Nanobody mutations against a HicB-like antitoxin

The target is a bacterial HicB-like antitoxin of toxin-antitoxin system domain-containing protein.

Target sequence: MSKLQYPFNISVLPPEEGGGYLIEFPDLPGCISDGETIDEAIANGKDALFCWIETSKQYGDEVPQPRSINNASCNAQ

Starting nanobody, numbered sequentially along the chain: QVQLVETGGGLVQAGGSLRLSCAASGRTFIDYNMAWFRQAPGTEREFVALIYLSGNTYYADSVKGRFVISRDNDKNMAYLQMNSLKSEDTAIYYCGAIRVGTRISGRSPDALDYWGQGTQVTVSS

Every structure and every change in binding described here is a computational prediction, untested by measurement.

1. The first trial mutates nanobody tyrosine 52 to leucine, serine 54 to aspartate, tyrosine 58 to tryptophan and arginine 103 to lysine. Predicted affinity falls sharply, and the starting design remains the baseline. In that design, Tyr52 hydrogen-bonds to target Asp34, and Ser54 to target Asn44 and Asp47. The variant cannot be placed reliably, so its contacts are unknown. Leucine lacks the hydroxyl of Tyr52, and Asp54 would put negative charge beside an acidic residue, but neither effect is tested alone.

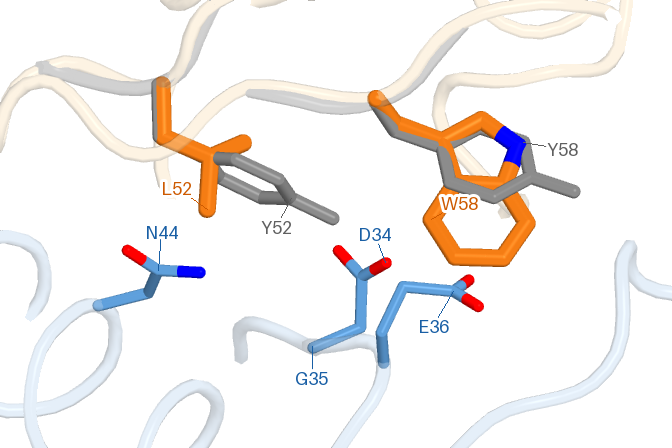
Tyrosine 52 to leucine and tyrosine 58 to tryptophan, overlaid on the baseline pose, with old side chains gray, new ones orange and target Asp34, Glu36 and Asn44 blue. Dashes in these pictures mark polar contacts in a single prediction; the discussion ignores those that don't recur across predictions.

2. With aspartate 31 to phenylalanine and arginine 99 to valine, the modelled interface improves. In CDR1, Asp31 only grazes target Cys51, whereas Phe31 rests against target Cys51 and Glu54. In CDR3, Val99 gives up a faint contact with target Thr55. The likelier source of the gain is the ring, which covers helical surface and removes a negative charge near a glutamate. Both mutations enter the baseline.

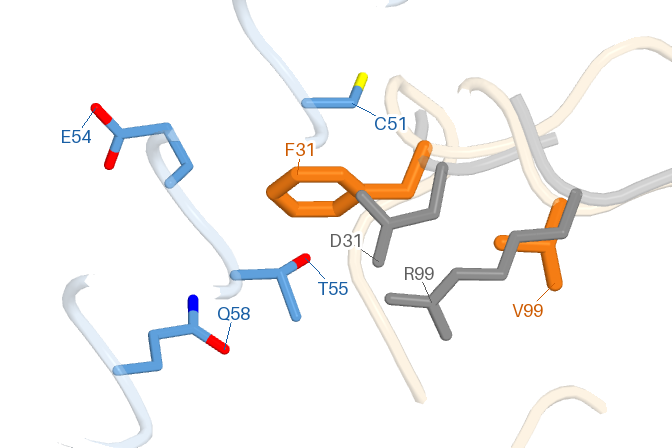
Aspartate 31 to phenylalanine and arginine 99 to valine, with target Cys51, Glu54, Thr55 and Gln58.

3. Arginine 27 to leucine, leucine 53 to isoleucine and tyrosine 58 to phenylalanine make a much poorer predicted binder and are dropped. In the baseline, Arg27 brushes target Thr55 and Gln58, Leu53 lies against target Asp47, and Tyr58 against target Glu36. No dependable complex emerges, and these contacts do not explain so large a loss.

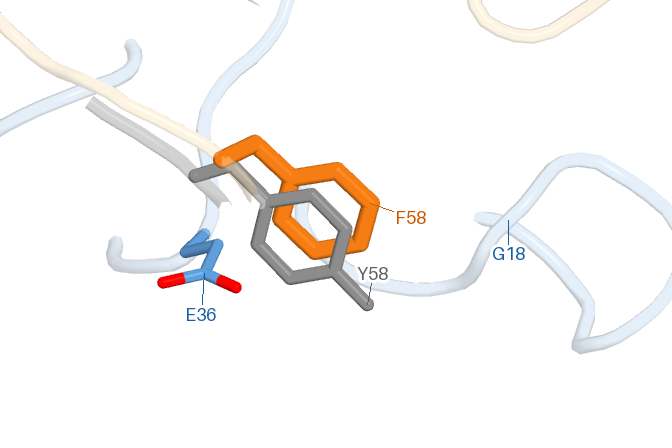
Tyrosine 58 to phenylalanine, beside target Gly18 and Glu36.

4. This trial combines tyrosine 58 to phenylalanine, glycine 101 to serine, threonine 102 to isoleucine and arginine 103 to lysine. The variant is predicted to bind far more weakly, so the baseline stands. Nanobody Gly101 makes a main-chain hydrogen bond with Ile32 on a target strand, while Thr102 and Arg103 touch the target only lightly. Changing these consecutive residues may disturb that pairing, although the variant's placement is too uncertain to tell.

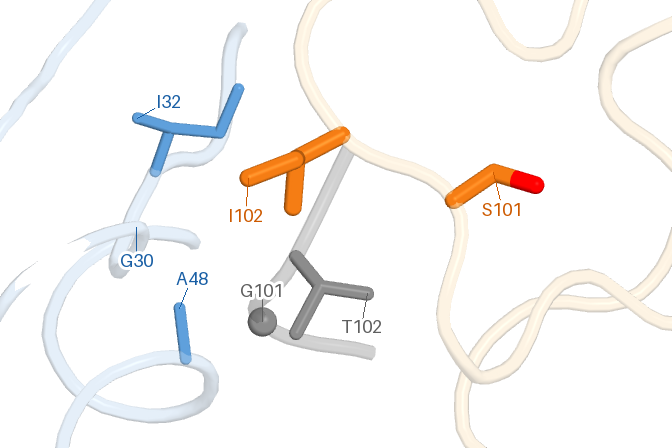
Glycine 101 to serine and threonine 102 to isoleucine, overlaid on the baseline pose near target Gly30, Ile32 and Ala48.

5. Valine 100 to proline, threonine 102 to serine and serine 105 to leucine are expected to reduce affinity greatly, and none is kept. Baseline Val100 sits against target Asp47, Ala48 and Cys51, and Ser105 has a backbone hydrogen bond with target Asp34. Proline restricts the main chain and could reshape CDR3, but there is no trustworthy model of the new contacts.

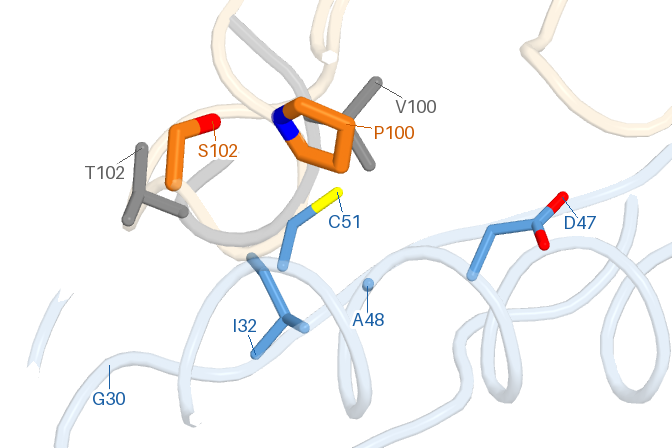
Valine 100 to proline and threonine 102 to serine, with target Ile32, Asp47, Ala48 and Cys51.

6. Tyrosine 58 to arginine is tried alone, and predicted affinity rises. Like the tyrosine, Arg58 lies against target Glu36, but it also forms a salt bridge with target Asp34 and hydrogen-bonds to the backbone of target Gly18 and Gly19. A long, positively charged side chain appears to suit this acidic patch well enough to offset the loss of the salt bridge between nanobody Arg107 and target Glu36. Arg58 is carried forward.

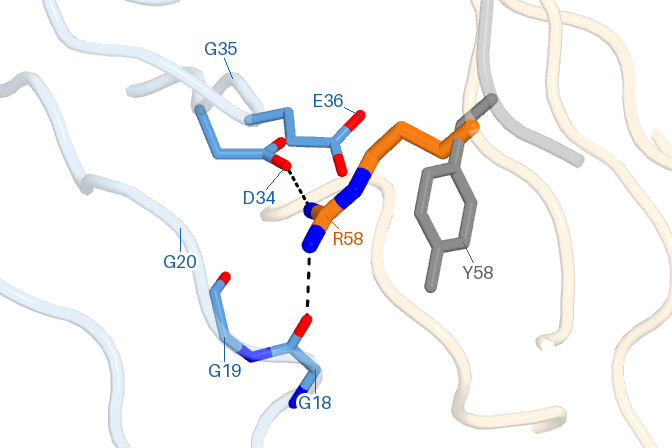
Tyrosine 58 to arginine, among target Gly18, Gly19, Asp34 and Glu36.

7. After tyrosine 52 to glutamate, asparagine 56 to arginine and arginine 58 to asparagine, the modelled interface deteriorates severely. In the baseline, Tyr52 and Arg58 both engage target Asp34, and Asn56 hydrogen-bonds to target Asn44. The variant has no well-defined binding mode. Placing a carboxylate beside Asp34 while removing its salt-bridge partner is a plausible cause, and the baseline is unchanged.

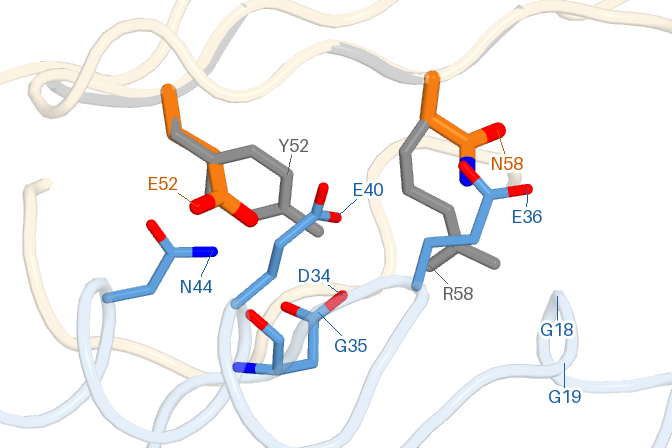
Arginine 58 to asparagine and tyrosine 52 to glutamate, overlaid on the baseline pose with target Asp34, Glu36 and Asn44.

8. Tyrosine 52 to tryptophan, asparagine 56 to tyrosine, threonine 102 to histidine and arginine 107 to histidine give a better predicted binder. Nanobody Trp52 keeps the tyrosine's contacts with target Asp34 and Asn44, adds a hydrogen bond to the Asp34 backbone and extends over target Gly35. Tyr56 gives up the hydrogen bond to target Asn44 but covers target Ala43 as well as Glu40. His102 remains peripheral, and His107 stays against target Gly18. Elsewhere, Arg58 moves its salt bridge from target Asp34 to Glu36 and releases target Gly19, while Ile104 leaves target Leu22. The broader aromatic packing in CDR2 may explain the gain, though no mutation is isolated. All four join the baseline.

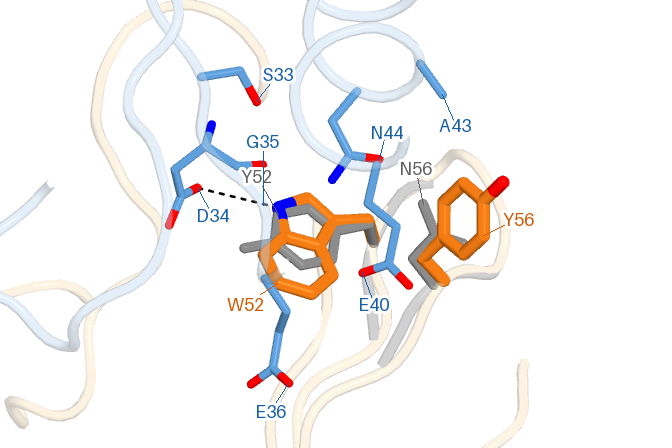
Tyrosine 52 to tryptophan and asparagine 56 to tyrosine, with target Asp34, Gly35, Glu40, Ala43 and Asn44.

9. The mutations are tyrosine 56 to arginine and histidine 102 to serine. Predicted affinity falls steeply, and both are discarded. Tyr56 lies on target Glu40 and Ala43, whereas His102 merely skims target Gly30, Ile32 and Trp52, so losing the tyrosine is the more likely cause. The new complex is unresolved, but a nearby glutamate does not seem sufficient to favor arginine.

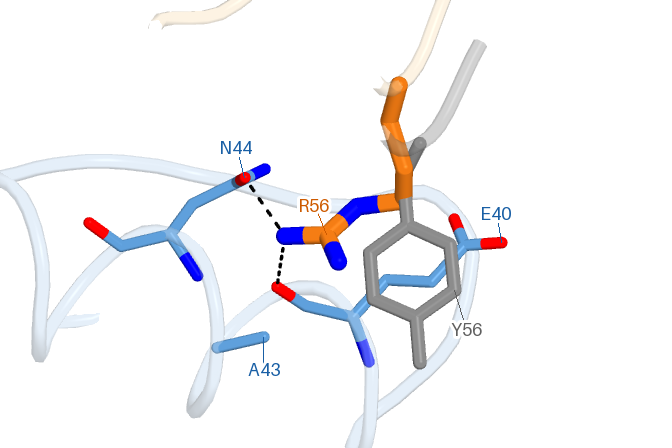
Tyrosine 56 to arginine, beside target Glu40, Ala43 and Asn44.

10. A variant carrying arginine 58 to valine, glycine 101 to alanine, arginine 103 to phenylalanine and glycine 106 to isoleucine is predicted to bind much more weakly. Valine cannot keep the salt bridge to target Glu36, and isoleucine may crowd the loop where Gly106 passes target Glu17 and Asp34. Without a reliable structure these remain possibilities, and the baseline holds.

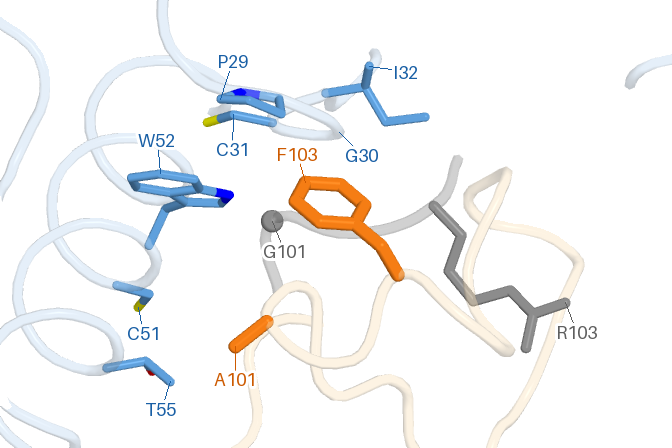
Glycine 101 to alanine and arginine 103 to phenylalanine, overlaid on the baseline pose near target Cys31, Ile32, Cys51 and Trp52.

11. Phenylalanine 31 to aspartate restores the starting residue and is expected to reduce affinity substantially. The ring's packing against target Cys51 disappears, and Asp31 finds no lasting partner. Nanobody Arg103 settles onto target Ile32, while Ile104 loses target Leu13. This single mutation shows that position 31 matters in the models and supports the reading of trial 2. Phe31 stays.

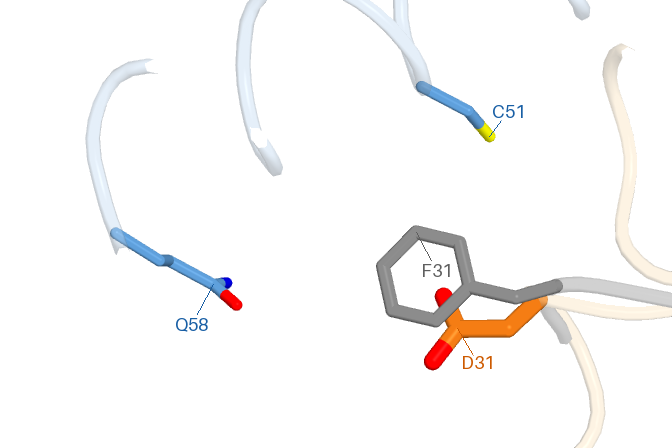
Phenylalanine 31 to aspartate, with target Cys51 and Gln58.

12. Three reversions, tryptophan 52 to tyrosine, tyrosine 56 to asparagine and arginine 58 to tyrosine, accompany isoleucine 104 to arginine. The modelled interface deteriorates markedly, and the set is rejected. The reverted residues resume their original contacts, giving up the added aromatic packing and the salt bridge to target Glu36. Arg104 still lies on target Leu13 and Asp34 and gains a hydrogen bond to the backbone of target Glu17, but Gly101 loses its main-chain bond to target Ile32. The losses apparently outweigh the new bond.

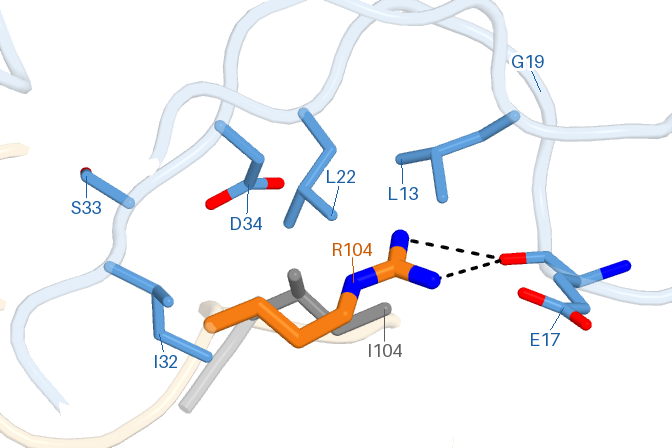
Isoleucine 104 to arginine, among target Leu13, Glu17, Leu22 and Asp34.

13. Tyrosine 56 to tryptophan, on its own, yields a far poorer predicted binder. Tyr56 fits against Glu40 and Ala43 on a target helix, whereas the variant finds no convincing position on the target. The bulkier indole may not fit there, suggesting that shape matters as well as aromatic character. The baseline keeps Tyr56.

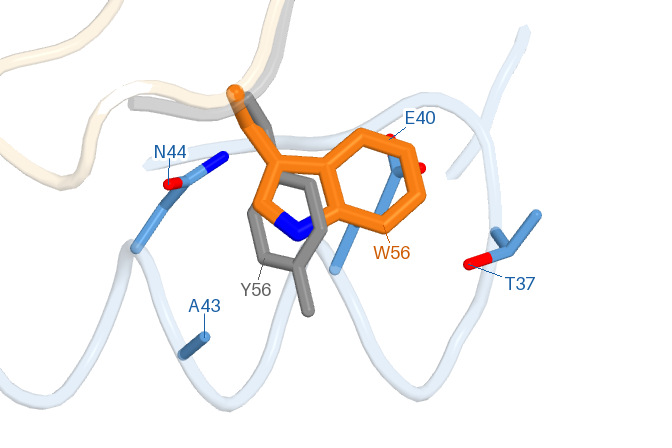
Tyrosine 56 to tryptophan, overlaid on the baseline pose with target Thr37, Glu40, Ala43 and Asn44.

14. Phenylalanine 31 to tyrosine, valine 99 to arginine and glycine 101 to phenylalanine are together expected to enhance affinity. Phe101 preserves the main-chain bond to target Ile32 and sets its ring against target Cys31, Ala48, Cys51 and Trp52, a nonpolar patch that glycine has no side chain to cover. Nanobody Tyr31 contacts target Cys51 and Glu54, and Arg99 just reaches target Thr55. Neighboring contacts shift: Val100 leaves target Ala48, Ile104 leaves target Leu13 and Asp34, and Arg103 picks up target Leu13 and the backbone of Glu17. Arg58 also regains its salt bridge to target Asp34. The new ring is a plausible source of the gain but is not tested separately. All three mutations pass into the baseline.

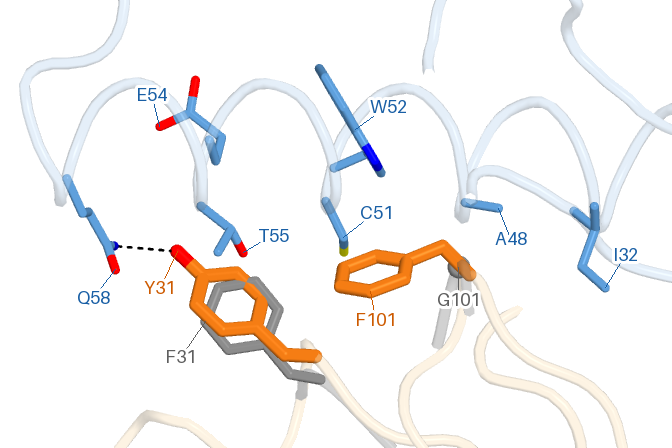
Glycine 101 to phenylalanine and phenylalanine 31 to tyrosine, with target Ile32, Ala48, Cys51, Trp52 and Glu54.

15. With isoleucine 30 to tyrosine, tyrosine 56 to glutamate, phenylalanine 101 to tryptophan and glycine 106 to tyrosine, predicted affinity falls far below that of the baseline, which is retained. The variant's contacts cannot be assigned with confidence. Glu56 would face target Glu40, Trp101 may overfill the nonpolar patch, and Tyr106 could disrupt the main-chain hydrogen bond between Gly106 and target Glu17.

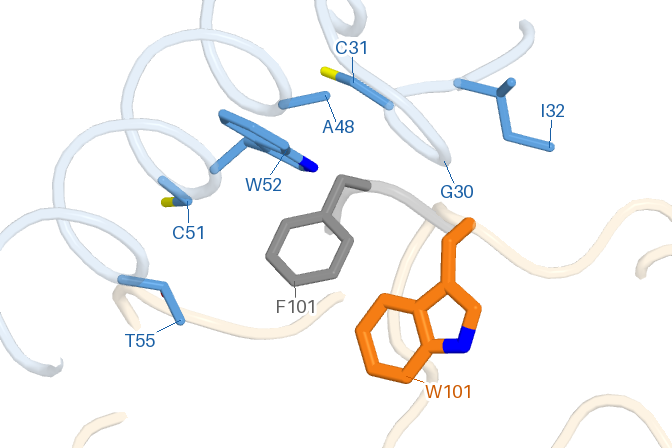
Phenylalanine 101 to tryptophan, overlaid on the baseline pose among target Cys31, Ile32, Ala48, Cys51 and Trp52.

16. When the only mutation is serine 54 to asparagine, the nanobody is predicted to bind far more weakly. Asn54 still hydrogen-bonds to target Asn44, but the backbone hydrogen bond with target Asp47 is lost. The small serine probably lets CDR2 sit closer to the helix, and it is kept.

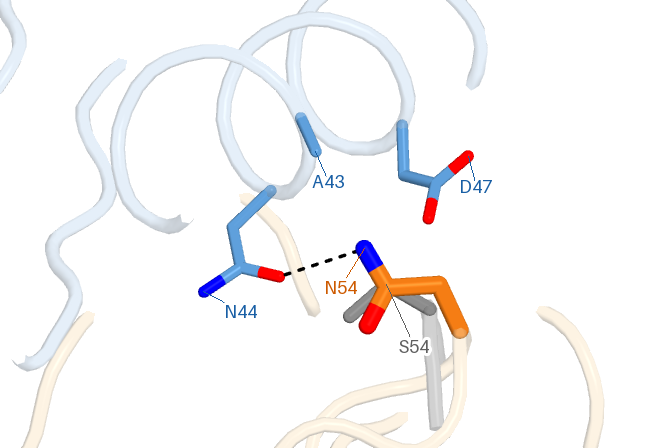
Serine 54 to asparagine, beside target Ala43, Asn44 and Asp47.

17. Phenylalanine 101 to histidine and isoleucine 104 to glutamate produce a much poorer predicted binder, and neither is adopted. Histidine would bring a polar ring to the patch around target Ala48 and Trp52, and Glu104 would add negative charge where isoleucine brushes target Glu17. Either could be responsible, and the modelled complex is too uncertain to distinguish them.

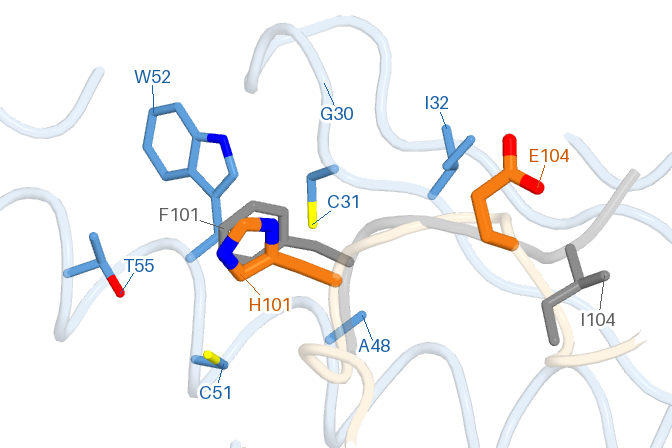
Phenylalanine 101 to histidine and isoleucine 104 to glutamate, with target Cys31, Ile32, Ala48, Cys51 and Trp52.

The best design is the baseline set in trial 14, which is predicted to bind far more tightly than the starting nanobody. It differs from the start at Tyr31, Trp52, Tyr56, Arg58, Phe101, His102 and His107.

Final sequence: QVQLVETGGGLVQAGGSLRLSCAASGRTFIYYNMAWFRQAPGTEREFVALIWLSGYTRYADSVKGRFVISRDNDKNMAYLQMNSLKSEDTAIYYCGAIRVFHRISGHSPDALDYWGQGTQVTVSS

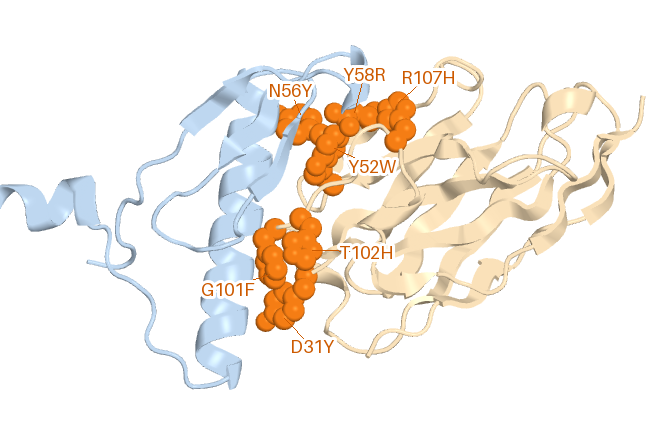
The final complex, with the target pale blue, the nanobody pale orange and side chains that differ from the start as orange spheres.

Against this target, the predictions favor well-fitted aromatic side chains: phenylalanine or tyrosine at nanobody position 31 against target Cys51, tryptophan at 52 over target Asp34, Gly35 and Asn44, tyrosine at 56 on target Glu40 and Ala43, and phenylalanine at 101 on the nonpolar patch around target Trp52. They also favor arginines that reach the target's acids, with Arg58 bridging to Asp34 and Glu36, and Arg103 to Glu17 and Asp34. Nanobody Leu53 and Val100 supply aliphatic packing, a small Ser54 bonds to the helix, and the main chain at 101 and 106 pairs with target Ile32 and Glu17.

The predictions most clearly disfavor aspartate at nanobody position 31, asparagine at 54 and tryptophan at 56, each tested alone. Acidic residues at 52, 54, 56 or 104, arginine at 56 and removal of Arg58 also look best avoided, although that evidence comes only from combined mutations.